Nanobody substitutions against a Kyanoviridae glutaredoxin

The nanobody covers a surface of this glutaredoxin, from unclassified Kyanoviridae, made of several strands, their neighbouring loops and the edge of a helix. The surface mixes small hydrophobic side chains with aromatic and charged ones. All structures and binding outcomes here are computed by a model, and none is measured.

Target sequence: MKVFTVYSKNGCPYCTKVVSALQLAELQYVELKLDRDFDKNQFYADFGQGSTFPQVSVDGKTIGGCMETVKYLKENKLV

Starting nanobody sequence: QVQLQESGGGLVQAGGSLRLSCTASGRISRTYSMGWFRQAPGKDREFVAAIIWAGDITDNAGSVKGRFTISRDNAKNTVYLQMNSLKPEDTAVYYCAAKRLVRPLEPANIDYWGQGTQVTVSS

Computed backbone of the complex, before any changes:
């Protein structure tokens, strides 16, 4: 079963939107929070300098932010 | 930094059971998964089972599905591998492993390895 990991922060509307999309699709996910579970140094080391929130991975492969995740869900859920 | 220590290996008859334990010496971040790989003589390390620390989400290799169960005890910083219905082909050194969730579950992506514990299944 695929597991989504959402790298999130407080006050992030796109983070809220992507988590809601995963919840509505009834998919397994883990939400990680900036300054609770990781810091910005780790975030940039993982995703590159200048990266924005959210960042979403599935089974250890980064798929992107909110927009990329919704696209991924459509492409895989509709097939 | 995290240090991993396995225990529970040994010699067992085919059809028998063993439980492996892996205790972490430091805090396990919610950004990690932990699991087990094994290496039979002359073969590459292969994935056995993993658990995502944050959500208790587990995965098993096809060859051990239905026979092995991975679990954890947060209070003891310990991951268990319950191995049932053991076969001679399960004979291997079993390695505890920890990796960040952002990376695929492959040996090259493991941040911390245990020293390994021998499991020998006699026919």

Numbering runs sequentially along each chain and follows no antibody scheme. Substitutions are always in the binder, and target residues are identified as such. Each trial modifies, and is compared with, the incumbent, meaning the best design so far.

Trial 1 combines T31S in CDR1 with L101I and V102I in CDR3. T31 rests on target L32 and D37, L101 grazes the strands around target T5 and Y7, and V102 lies against target D46 and F47. Predicted affinity decreases. No reliable pose emerges, so the contacts cannot show why such conservative changes are costly.

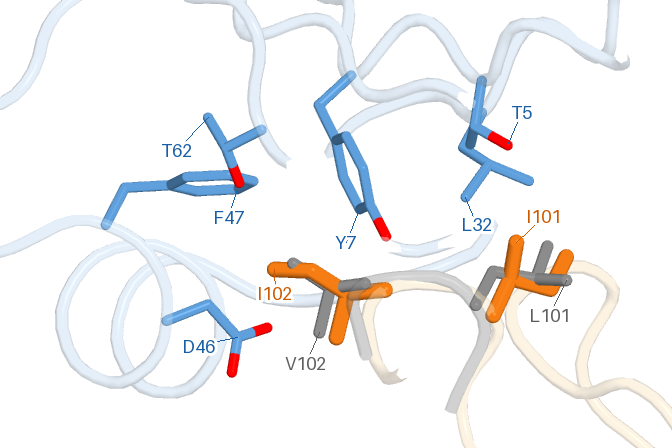
V102I and L101I near target T5, Y7, D46 and F47, with old side chains gray, new ones orange and target residues blue. In every panel, a dashed line is a polar contact in that particular model; some don't hold up in repeat predictions, and the text doesn't count them.

Trial 2 makes I52L, L101A and R103Y. I52, in CDR2, sits on target V3 and V30, while L101 skims the strands and R103 just reaches target G60. The set is predicted to destabilize the complex strongly, and the binder's placement becomes uncertain. Lost hydrophobic bulk at 101 may contribute, but the effects cannot be separated.

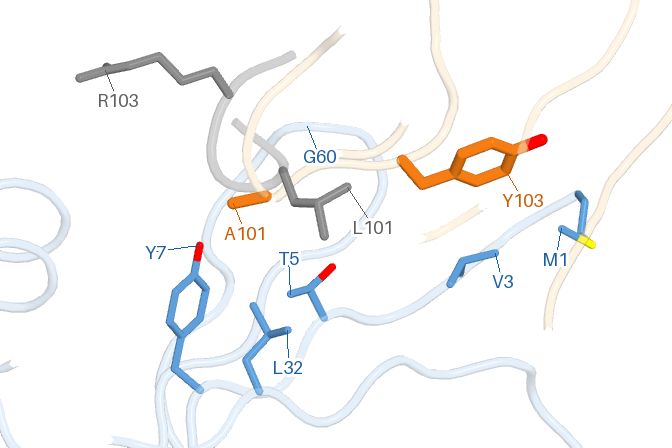
L101A and R103Y with target T5, Y7, L32 and G60.

Trial 3 is R100F alone, replacing a CDR3 arginine that forms a salt bridge with target D46. Predicted affinity falls sharply, with no dependable pose. Phenylalanine can neither balance the carboxylate's charge nor donate side-chain hydrogen bonds to it, so the missing ion pair is the likely cause.

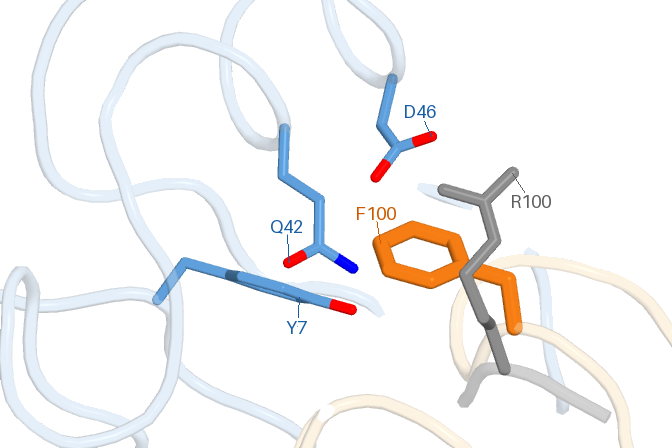
R100F beside target Y7, Q42 and D46.

Trial 4 brings together R30V, G55E and R100K. R30 forms a salt bridge with target D37 while lying near the like-charged target R36; G55 has no lasting contact, and R100 pairs with target D46. The combination is predicted to be strongly destabilizing and yields no trustworthy pose. Valine cannot form an ion pair, and lysine keeps the charge with shorter reach, so both salt bridges may suffer.

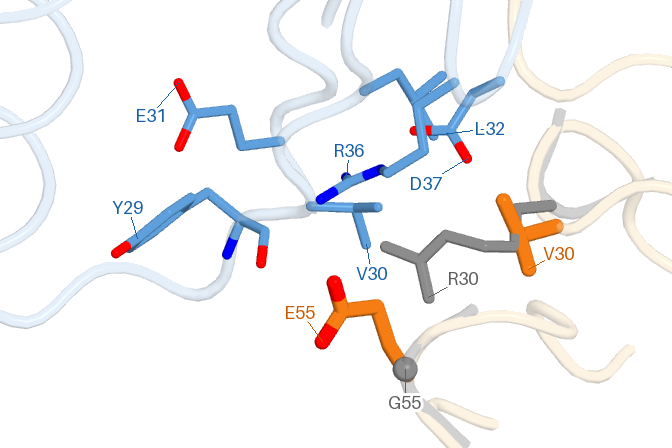
An overlay of R30V and G55E near target V30, L32, R36 and D37.

Trial 5 introduces I57M, R100S and V102F. I57 contacts target V3 and Q28, R100 pairs with target D46, and V102 meets target D46 and F47. A large decrease in affinity is predicted, and the model cannot settle on a pose. Losing the charge at 100 would fit trial 3, though the other substitutions may add to the cost.

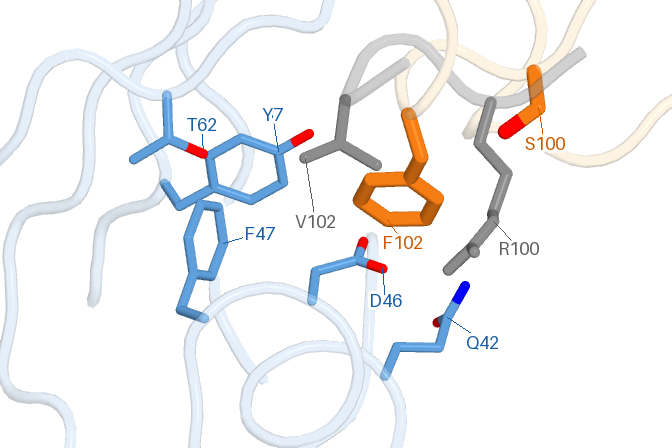
V102F and R100S among target Y7, Q42, D46 and F47.

Trial 6 tests R103P, at a residue that only brushes target G60. This is predicted to destabilize the complex greatly, leaving no reliable pose. So light a contact does not explain the result. Proline restricts the backbone and lacks an amide hydrogen, which may prevent CDR3 from taking a suitable shape.

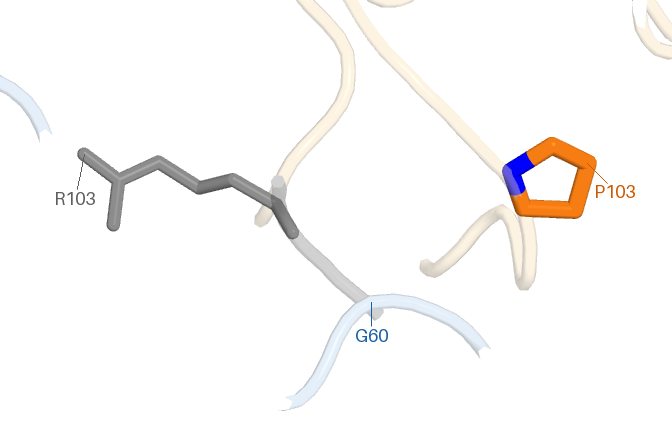
An overlay of R103P beside target G60.

Trial 7 pairs I57Y with P104K. I57 lies on target V3 and Q28, and P104 on target G60. Predicted affinity drops steeply, and the pose is uncertain. Lysine could place a positive charge near target K61, but this trial cannot distinguish that possibility from an effect of the tyrosine.

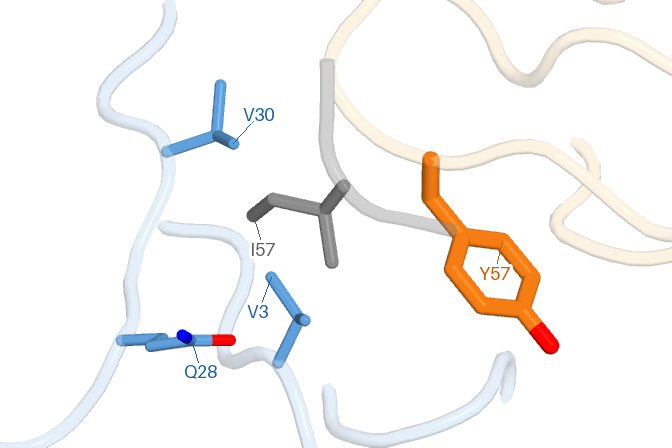
I57Y with target V3, Q28 and V30.

Trial 8 makes S29K, R30V and V102D. S29 grazes target D37, R30 forms the salt bridge to it, and V102 rests on target D46 and F47. The prediction is a strongly destabilized complex with no credible pose. Plausible causes include the lost arginine and a new carboxylate near the negative charge of target D46.

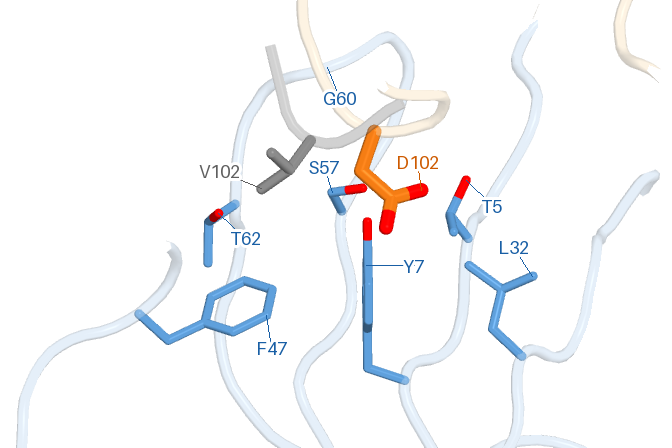
An overlay of V102D among target T5, Y7, L32 and F47.

Trial 9 combines T31H and V102N, replacing the threonine on target L32 and D37 and the valine on target D46 and F47. Predicted affinity decreases, and the binder is not reliably placed. Histidine may be too large for the threonine's space, although neither substitution is tested alone.

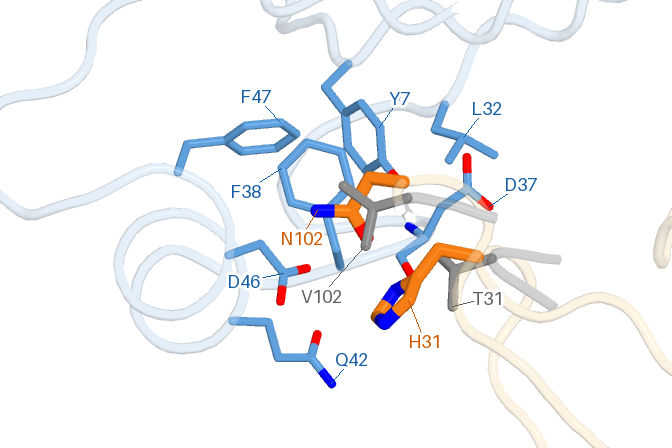
V102N and T31H with target Y7, L32, D37, D46 and F47.

Trial 10 combines V102N and P104E, replacing that same valine and the proline on target G60. The pair is predicted to stabilize the complex and is carried into the incumbent. N102 keeps the contacts with target D46 and F47, adds packing on target Y7 and hydrogen-bonds to it through the binder backbone. E104 lies against target K61, and R103 gains a backbone-to-backbone hydrogen bond with target G60. Removing proline may let the loop settle closer. Asparagine is evidently acceptable here, suggesting that trial 9 suffered from T31H or from retaining P104.

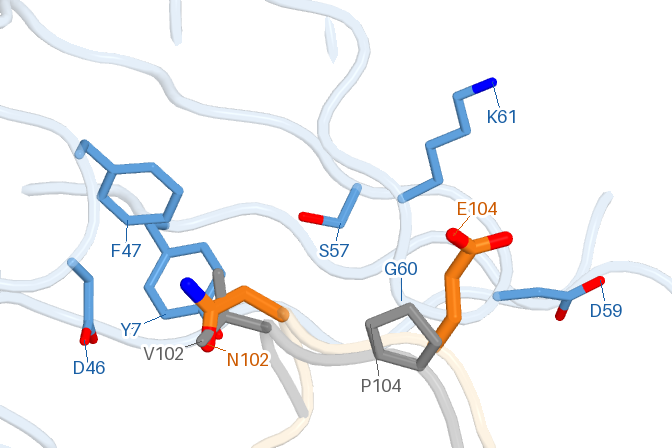
V102N and P104E with target Y7, D46, F47, G60 and K61.

Trial 11 makes R30I, G55N and L101I. R30 pairs with target D37, G55 lightly touches target V30, and L101 now rests on target T5. Predicted affinity decreases, and the binder adopts a different pose. I30 lies against target Y7, F38, Q42 and D46, with hydrogen bonds from its backbone to target Y7 and D46. N55 meets target L32 and D37, while I101 stays on target T5. These contacts apparently do not compensate for the original arrangement and its salt bridge.

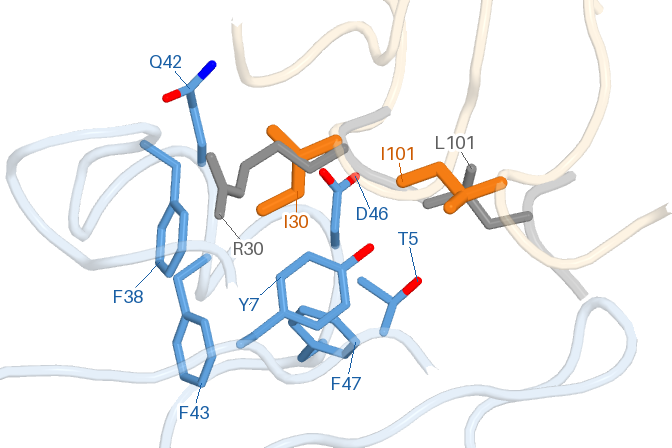
An overlay of R30I and L101I near target T5, Y7, F38, Q42 and D46.

Trial 12 pairs T31I with N102R. T31 contacts target L32, D37 and F38, while N102 fits against target Y7, D46 and F47. The substitutions are predicted to destabilize the complex markedly, and no dependable pose remains. Arginine may be too long for this site, or isoleucine may suit the partly polar surroundings of 31 poorly.

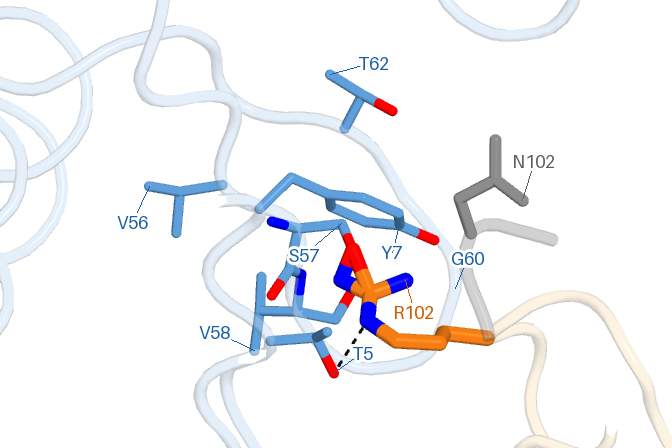
N102R with target T5, Y7, S57, G60 and T62.

Trial 13 is G55A alone, at a CDR2 glycine in marginal contact with target V30. Predicted affinity increases, and A55 joins the incumbent. The alanine itself still only grazes target V30, but binder I52 gains packing there. The benefit may be indirect, with a less flexible backbone steadying CDR2.

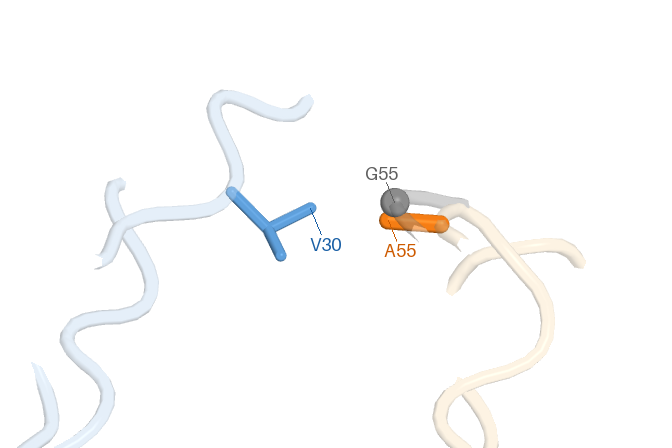
G55A beside target V30.

Trial 14 introduces S29D, I57V and L101S. S29 brushes target D37, I57 rests on target V3, and L101 on target T5. Predicted affinity decreases greatly, with no reliable pose. Two hydrophobic side chains shrink and an acid appears near target D37, any of which could be responsible.

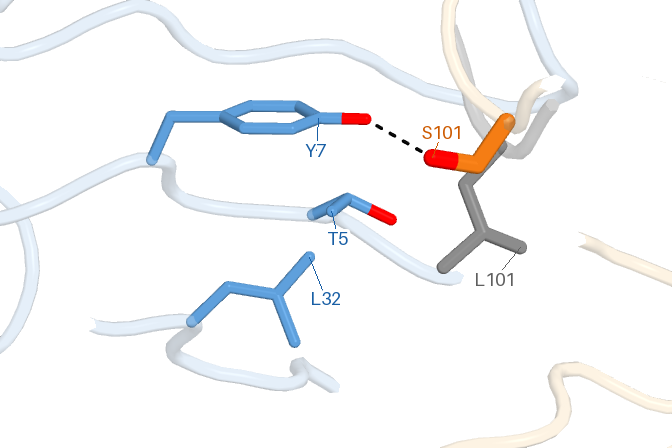
L101S with target T5, Y7 and L32.

Trial 15 tests I52V, shortening the side chain that sits on target V3 and V30. Predicted affinity is essentially unchanged, and the incumbent stays. V52 retains only a light touch on target V30, suggesting that the isoleucine's extra packing contributes little.

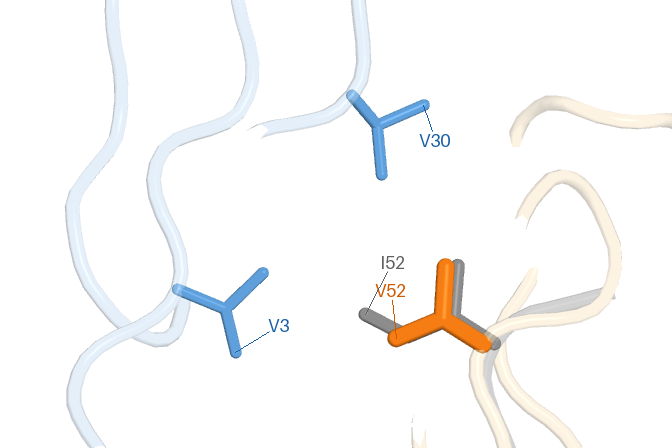
I52V beside target V3 and V30.

Trial 16 is the reversion E104P. Here the glutamate lies against target K61 and makes a backbone-to-backbone hydrogen bond with target G60. The change is predicted to destabilize the complex. Proline packs on target G60 but keeps neither interaction. This isolates a preference for glutamate over proline, probably through its freer backbone, available amide hydrogen or charge near the lysine.

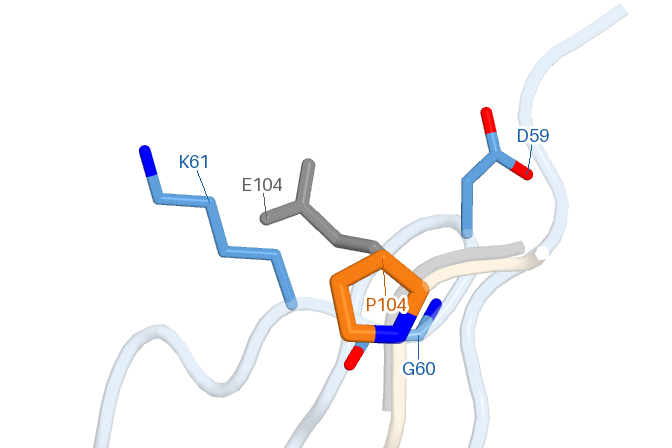
E104P with target D59, G60 and K61.

Trial 17 makes I52V, D56G and I57Y, all in CDR2. I52 contacts target V3 and V30, D56 has no persistent contact, and I57 rests on target V3. Predicted affinity increases, and all three enter the incumbent. Y57 spreads across target V3, Q28, Y29 and V30 and hydrogen-bonds to the backbone of target Y29. V52 touches the target only lightly, and G56 makes no lasting contact. Elsewhere, N102 gains a hydrogen bond to target D46 and T31 loses its contact with target F38. The tyrosine is a plausible contributor, but it is not isolated, and its different fate in trial 7 suggests that the accompanying residues matter.

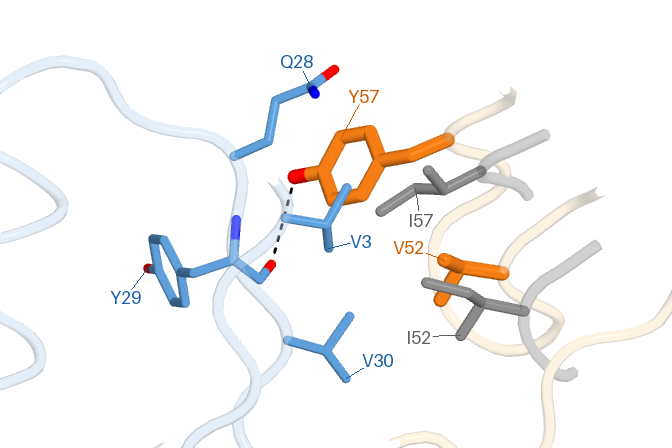
I57Y and I52V with target V3, Q28, Y29 and V30.

Trial 18 is R30K alone. The arginine packs and forms a salt bridge with target D37, hydrogen-bonds to the backbone of target E31 and lies near target R36. A decrease in affinity is predicted. Lysine loses the favorable interactions while remaining close to the positive charge of target R36. Charge alone therefore seems insufficient, and arginine's longer reach and branched set of donors probably matter.

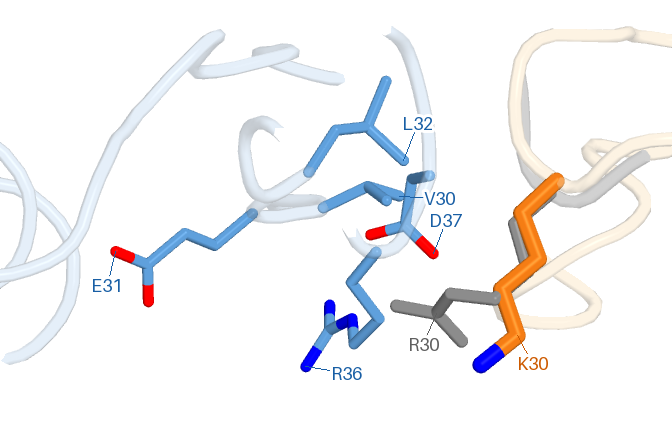
R30K with target E31, R36 and D37.

Trial 19 combines Y57K and E104Y. Y57 covers target V3 and Q28 through V30, and E104 lies against target K61. The pair is predicted to destabilize the complex severely, and the pose becomes uncertain. Losing the broad aromatic contact, the acid beside the lysine, or both could explain this.

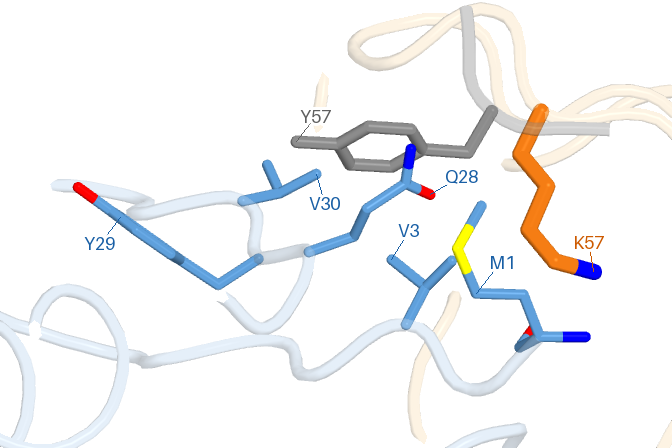
Y57K near target V3, Q28, Y29 and V30.

The best design overall comes from trial 17 and carries I52V, G55A, D56G, I57Y, V102N and P104E. Its predicted affinity is far above that of the starting nanobody, and its interface is modelled with confidence.

Final sequence: QVQLQESGGGLVQAGGSLRLSCTASGRISRTYSMGWFRQAPGKDREFVAAIVWAAGYTDNAGSVKGRFTISRDNAKNTVYLQMNSLKPEDTAVYYCAAKRLNRELEPANIDYWGQGTQVTVSS

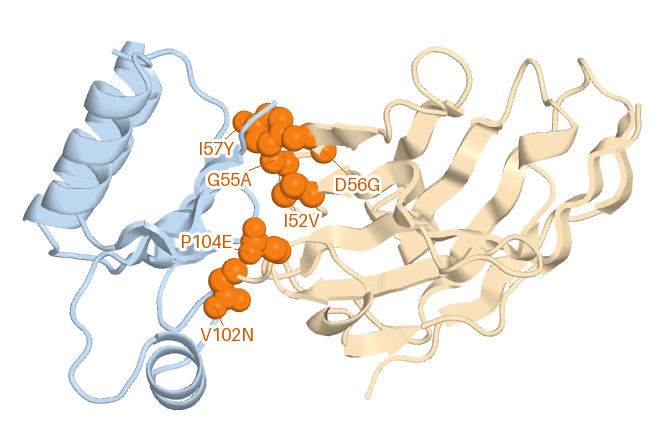
The whole final complex, with the target pale blue, the binder pale orange and side chains that differ from the start as orange spheres.

For this target, the predictions favor arginine at binder positions 30 and 100, paired with target D37 and D46. Lysine is an inadequate replacement at 30, as is phenylalanine at 100. In CDR3, they favor leucine at 101 on target T5, asparagine at 102 against target Y7, D46 and F47, and glutamate at 104 beside target K61. Proline is best avoided at 103 and 104, where the backbone can hydrogen-bond to target G60.

In CDR2, the favored combination places tyrosine at 57 across target V3 and Q28 through V30, with glycine at 56 and alanine at 55, while 52 accepts isoleucine or valine. Threonine remains the supported choice at 31, on target L32 and D37. The predictions also argue for caution with bulky or charged residues at 102 and lysine at 57 or 104, although these appear only alongside other substitutions.